# Nanobody replacements against uroporphyrin-III C-methyltransferase

The target is uroporphyrin-III C-methyltransferase from Bacteroidales, possibly one domain of it: MKIQIKIKRVYDEPSESDGLRVLVDKFWPRGVKKIDLPYDIWAKGIVPSDVLRQTFHKDIPTRFDEFAKQYAQELRKSEGFHSFIQDLKTRNTDTLTLLYASRFPKTNHALVLQKEIERVLK

The starting nanobody, numbered sequentially along its chain: QVQLVESGGGLVQAGGSLRLACIASGRTFSIPSMAWFRQAPGKEREFVAAIFWSTGNTYYGESVKGRFTISRDNAKNTVYLQMNRLKPEDTAVYFCAATNIFSTAVSDEELYAFWGQGTQVTVSS

Folding the sequences together gives this model.
Amino acid sequence: MKIQIKIKRVYDEPSESDGLRVLVDKFWPRGVKKIDLPYDIWAKGIVPSDVLRQTFHKDIPTRFDEFAKQYAQELRKSEGFHSFIQDLKTRNTDTLTLLYASRFPKTNHALVLQKEIERVLK
Amino acid sequence: QVQLVESGGGLVQAGGSLRLACIASGRTFSIPSMAWFRQAPGKEREFVAAIFWSTGNTYYGESVKGRFTISRDNAKNTVYLQMNRLKPEDTAVYFCAATNIFSTAVSDEELYAFWGQGTQVTVSS
Repeated sequence: MKIQIKIKRVYDEPSESDGLRVLVDKFWPRGVKKIDLPYDIWAKGIVPSDVLRQTFHKDIPTRFDEFAKQYAQELRKSEGFHSFIQDLKTRNTDTLTLLYASRFPKTNHALVLQKEIERVLK
Repeated sequence: QVQLVESGGGLVQAGGSLRLACIASGRTFSIPSMAWFRQAPGKEREFVAAIFWSTGNTYYGESVKGRFTISRDNAKNTVYLQMNRLKPEDTAVYFCAATNIFSTAVSDEELYAFWGQGTQVTVSS
């Protein structure tokens, strides 16, 4: 199965080309009313664990390589991630867009998710 | 918006069986899982069973494990609850529930945003 995996900030303009829109933050994004964010699924089961978030706090951008390694290892062991991948395979969608709120476009958890999903679906 | 309609409830003698059905309509493509809950008079709502659409993975409350089976028919957007060896303690209104939140915490009532109106199951001794 070939599916395009994109990431997009929740504050950026929605597009029809986004396909399946999946929110991957633990908490609802600040400053966004629920009626104003078009999304299909809120995937709380695949966000970084509380332990991992507590370990890095606000340091994810400055310690991104370390965070990314640990989050990827967490995902590979995760029943939630495995179930999410199986669910994705059943949806017959061409594009998945992961929605995130972080202001750091090159050092956020959605990038790690994107890479891990691509790795498993290759 | 997802609408859920339950059916199959009724009166049955202890030791008997019933099969409940829950038909989902609306934006069903956004529903990773569905569940059954029940509420006996004067008691809080209790988790019965849940199923993920994609994997068919099932989860059961301890009081029904081994007696109840949850299953799905994806083509009909329908979830079933087969209830065997029914006991008077199973008497309750049974609710179908659905969520667009993907999570393995399927027994948490707060996970579910969409609910049916319920169907009564009465088990006489």

All structures here are modelled, and all effects on binding are predicted from them rather than measured.

## R27→G + F102→L

The model suggests that R27→G + F102→L leaves affinity far lower than that of the starting design. In CDR1, R27 forms a salt bridge with target D40. In CDR3, F102 hydrogen-bonds backbone to backbone with target loop residues W42, K44 and G45, and packs against A43 and the helical G80, S83 and F84. The mutant has no reliable docked structure, and either replacement could be responsible.

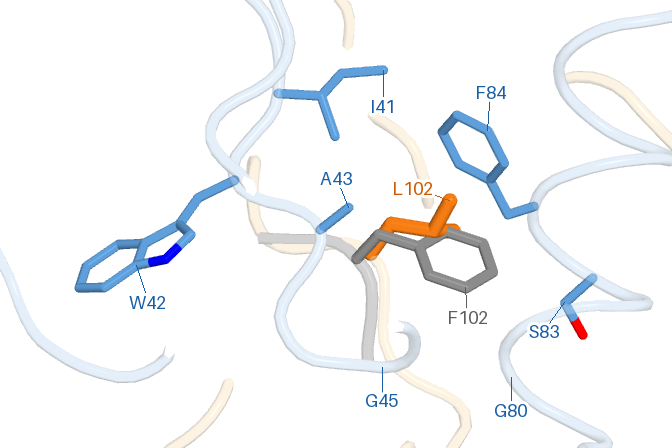
F102→L, with the old side chain in gray, the new one in orange, and target residues including W42, A43, S83 and F84 in blue. Only one of the repeated predictions is pictured each time, with dashes for its possible hydrogen bonds; only those that persist from model to model count as bonds in the text.

## F102→W

The F102→W mutant shows reduced predicted binding. Tryptophan keeps the backbone hydrogen bonds and packing partners of phenylalanine, and also rests against target G45. The contacts do not explain the decline.

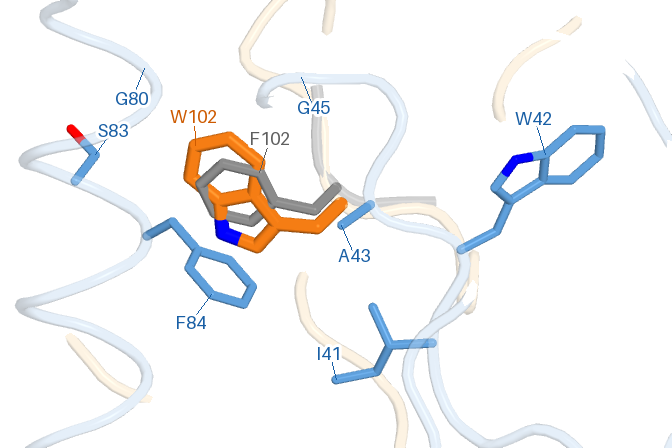
F102→W with target W42, A43, G45, G80, S83 and F84.

## S54→F

It would seem that S54→F in CDR2 leaves predicted affinity higher, and this mutant becomes the incumbent. Serine lies against the helical target residues D87 and T90, whereas phenylalanine lies against D87 and R91. Binder F102 also trades target G80 for D87. The larger side chain probably helps by reaching R91.

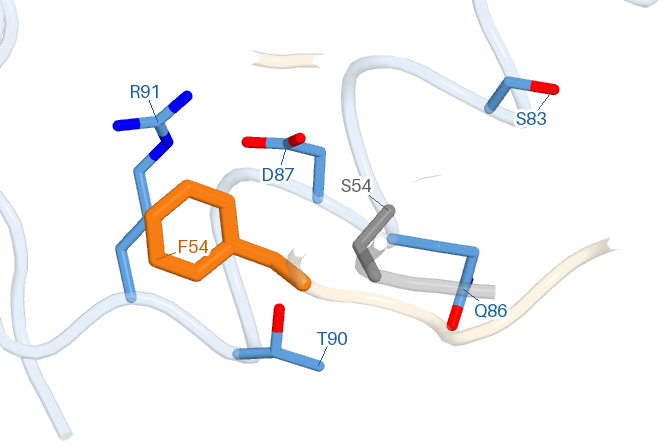
S54→F with target S83, Q86, D87, T90 and R91.

## L111→N

Following L111→N, the binder is expected to hold the target about as tightly as the incumbent, which stays. Neither residue at this CDR3 position makes lasting contact with the target, which probably explains why the change in polarity matters little.

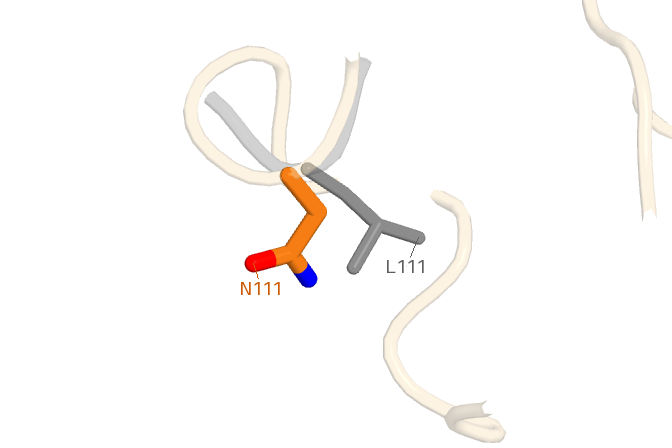
L111→N, with no target residue near enough to draw.

## F102→L

In this binder, F102→L sharply reduces predicted binding. F102 sits between the target's loop and its helical S83, F84 and D87, and with leucine the model finds no convincing complex. This replacement is therefore damaging even with R27 intact. A smaller, branched side chain probably cannot fill the site as an aromatic ring does.

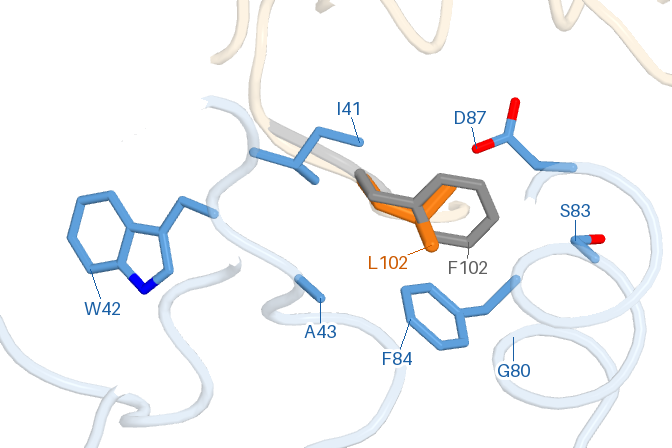
F102→L with target I41, W42, A43, S83, F84 and D87.

## A113→N

Predicted binding after A113→N remains comparable, and the incumbent is kept. Neither alanine nor asparagine at this CDR3 position consistently touches the target, so the added amide has no evident partner there.

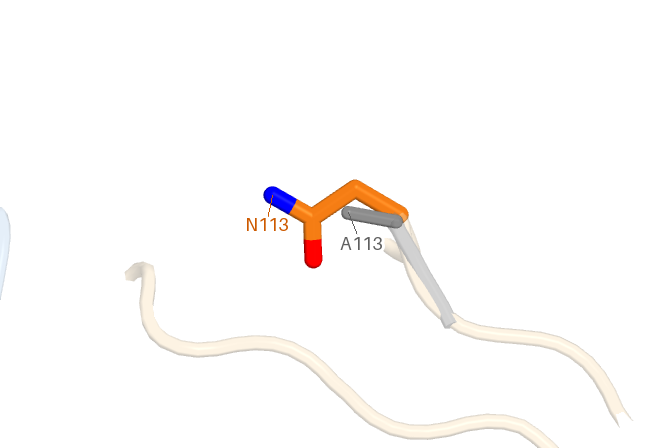
A113→N, with no target residue close enough to show.

## F54→Q

The model suggests that F54→Q leaves affinity about where it is, so F54 stays. Glutamine preserves the packing against target D87 and R91 and adds a hydrogen bond to T90. Since it does about as well as phenylalanine, reach seems to matter more here than aromaticity.

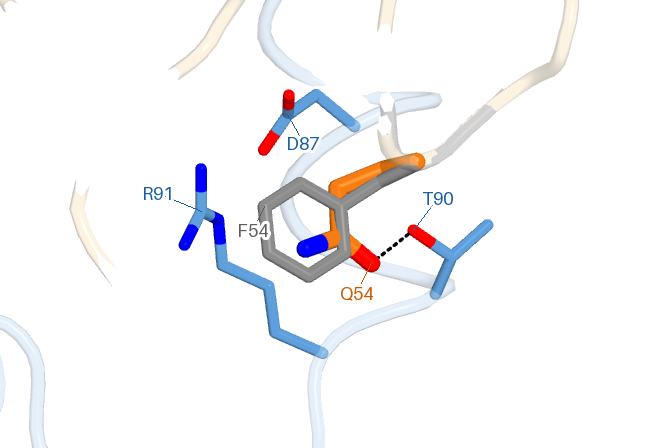
F54→Q with target D87, T90 and R91.

## F29→M

The F29→M mutant shows essentially unchanged predicted binding and is not carried forward. In CDR1, F29 rests against target D40 and makes a backbone hydrogen bond to R91, while methionine only grazes R91. Those contacts of F29 appear dispensable.

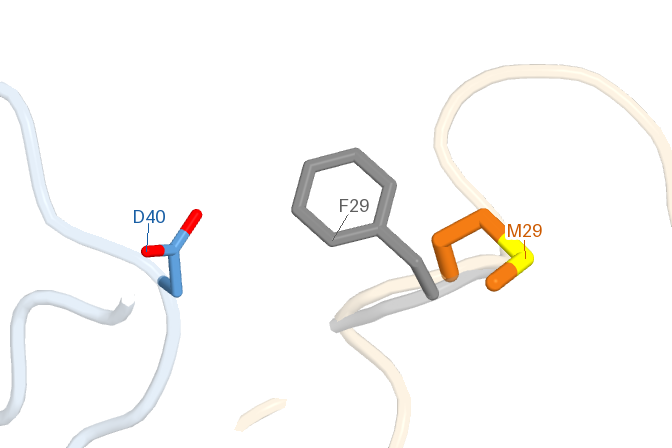
F29→M with target D40.

## P32→N

It would seem that P32→N leaves predicted affinity much lower. This CDR1 proline only brushes target I41, D87 and R91, and asparagine still brushes the last two. The losses lie mostly nearby: binder F29 gives up its hydrogen bond to R91, and binder S30 its packing against D40. Proline's constrained backbone may hold CDR1 in position.

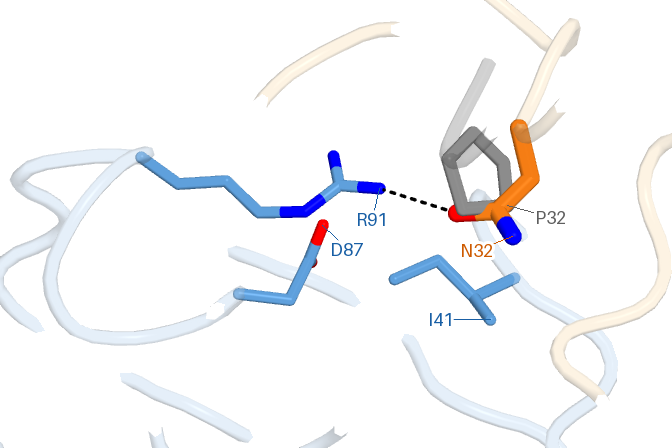
P32→N with target I41, D87 and R91.

## F102→W

Following F102→W, now alongside F54, the binder is expected to bind about as tightly as the incumbent, so F102 stays. Tryptophan keeps the backbone hydrogen bonds and picks up packing with target G45 and G80 while losing D87. The backbone hydrogen bond to target R91 passes from binder F29 to S30, and binder P32 and F54 settle against I41 and T90, respectively. The larger ring can be accommodated, but improves on phenylalanine in neither background.

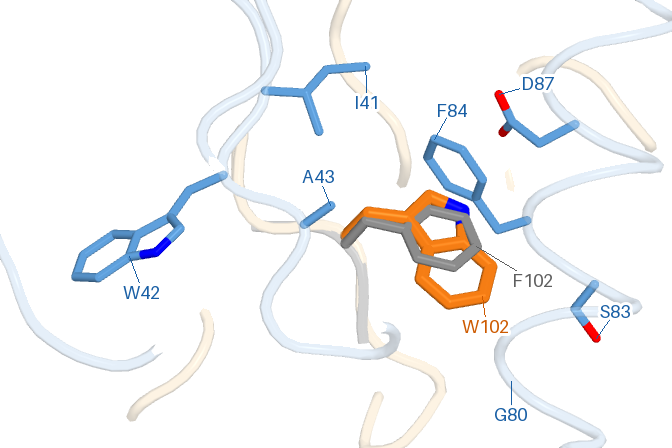
F102→W with target I41, W42, A43, G80, S83, F84 and D87.

## W53→L + S103→T

In this binder, W53→L + S103→T boosts predicted binding, and both replacements enter the incumbent. Position 53 in CDR2 has no persistent target contact before or after, and position 103 in CDR3 only skims target G45 with either residue. The new contact is between binder T104 and target E79. A shift in the loops may be responsible, but neither replacement can be credited separately.

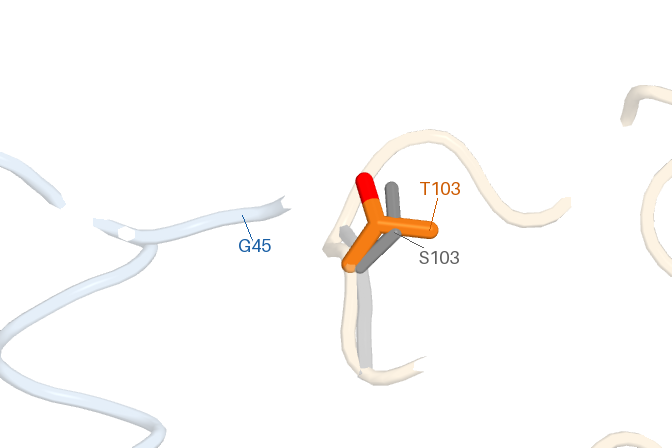
S103→T with target G45.

## T55→N + I101→T

Predicted binding after T55→N + I101→T deteriorates, and the incumbent stands. In CDR2, T55 packs against target Q86 and D87; asparagine keeps Q86, loses D87 and gains hydrogen bonds to S83, including its backbone. In CDR3, I101 lies against target W42 and K44, but threonine keeps only K44. Binder F29 also leaves target D40. The lost packing may outweigh the new hydrogen bonds, though the two replacements cannot be disentangled.

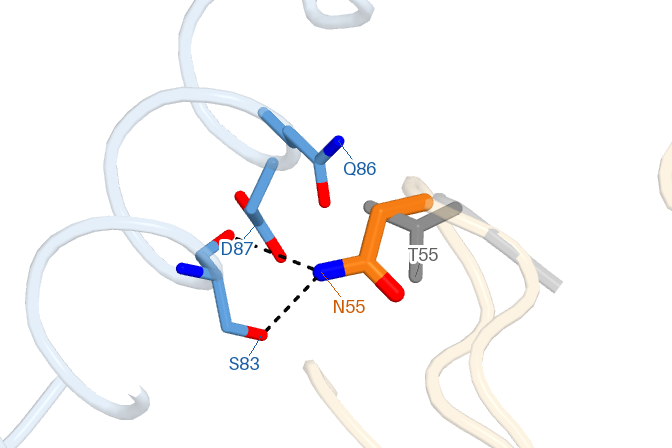
T55→N with target S83, Q86 and D87.

## P32→Y

The model suggests that P32→Y leaves affinity far lower than the incumbent's. In place of proline's light contacts with target I41, D87 and R91, there is no dependable binding arrangement at all. Tyrosine may crowd the site, but the much smaller asparagine also fares badly, so losing proline's shape is the likelier common cause.

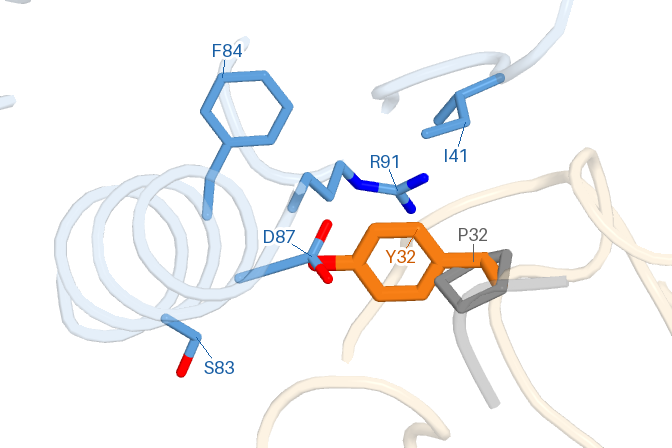
P32→Y with target I41, S83, F84, D87 and R91.

## S33→A + I101→T

The S33→A + I101→T mutant shows reduced predicted binding and is set aside. Position 33 in CDR1 has no stable target contact with either residue, and T101 this time retains both target W42 and K44, so the contacts offer no clear explanation. Both mutants containing T101 decline, hinting that the more hydrophobic isoleucine better suits the W42 ring and the aliphatic part of K44. That replacement is never tested alone, however.

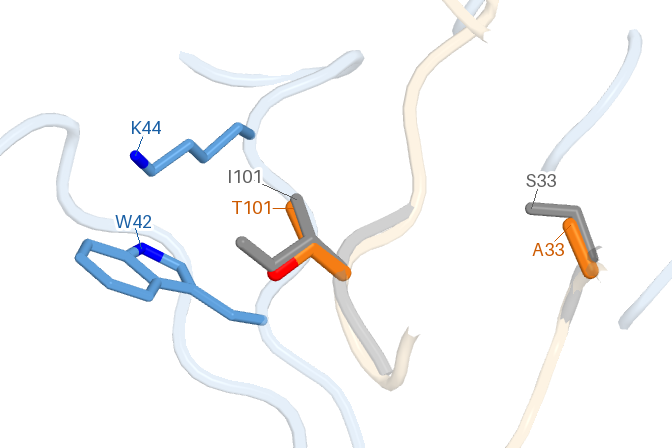
S33→A + I101→T with target W42 and K44.

## S30→I + T104→D

It would seem that S30→I + T104→D leaves predicted affinity much lower. In the incumbent, S30 rests against target D40 and T104 against target E79; the mutant cannot be placed on the target with confidence. Isoleucine brings hydrophobic bulk beside one carboxylate, and aspartate brings negative charge beside the other. Either could plausibly disrupt the interface.

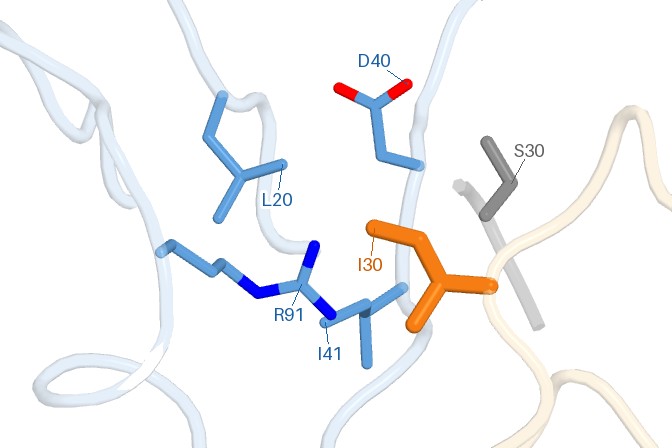
S30→I with target L20, D40, I41 and R91.

## F52→Y

Following F52→Y, the binder is expected to hold the target less tightly, so F52 is retained. This CDR2 phenylalanine has no regular target contact. Tyrosine reaches target S83, but binder T104 loses its packing against E79. Making room for the hydroxyl may displace the neighbouring CDR3.

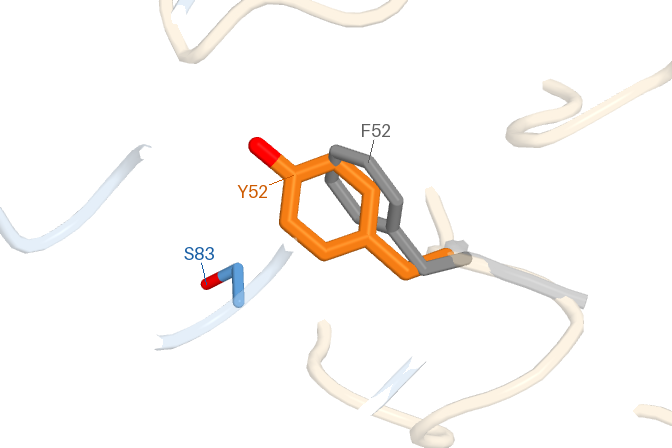
F52→Y with target S83.

## F29→S

In this binder, F29→S boosts predicted binding, and the mutant becomes the incumbent. Serine gives up the packing against target D40 and the backbone hydrogen bond to R91, which it now only grazes. Binder S30 takes over that bond and gains another to D40, while F54 adds packing against target T90. Methionine sheds the same contacts without benefit, so a small or polar residue may be what lets CDR1 settle more favorably.

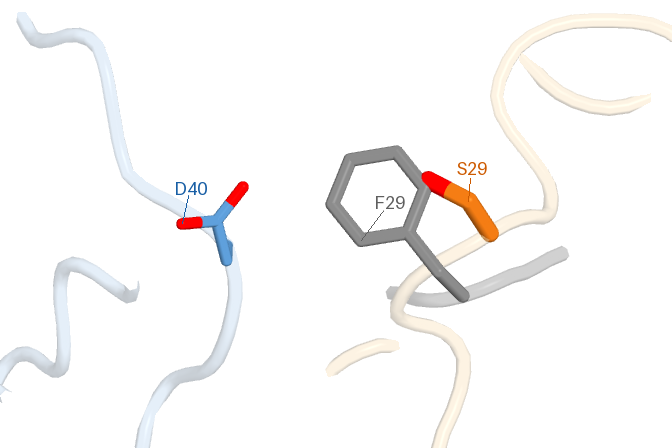
F29→S with target D40.

## What the target wants from a binder

The best design carries F29→S + W53→L + S54→F + S103→T and is predicted to bind far better than the start, with a confidently modelled interface.

Its sequence is: QVQLVESGGGLVQAGGSLRLACIASGRTSSIPSMAWFRQAPGKEREFVAAIFLFTGNTYYGESVKGRFTISRDNAKNTVYLQMNRLKPEDTAVYFCAATNIFTTAVSDEELYAFWGQGTQVTVSS

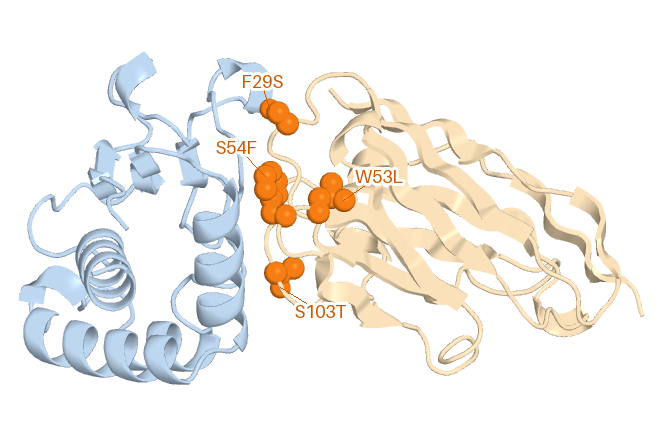
The final complex, with the target in pale blue, the binder in pale orange and side chains that differ from the start as orange spheres.

The predictions favor a binder that pairs CDR3 with the target's D40–G45 loop while covering the helical surface from S83 to R91. Binder N100 hydrogen-bonds to the backbone of D40 and W42, and F102 to that of W42, K44 and G45. Position 102 needs an aromatic ring, with phenylalanine the safest choice. A hydrophobic residue at 101, against W42 and K44, also seems preferable.

In CDR2, the models favor a side chain at 54 long enough to reach target R91, with phenylalanine and glutamine about equal. T55 covers Q86 and D87 beside it. In CDR1, they favor proline at 32 and serine at 29, with R27 and S30 supplying a salt bridge and a hydrogen bond to target D40. L53 and T103 are supported only as a pair, and binder positions 111 and 113 each tolerate asparagine.

The clearest things to avoid are leucine at 102 and replacing P32, followed by tyrosine at 52. Threonine at 101, hydrophobic bulk at 30 and an acid at 104 are suspect, though each appears only in combination. Extra contacts alone are no assurance of better predicted binding.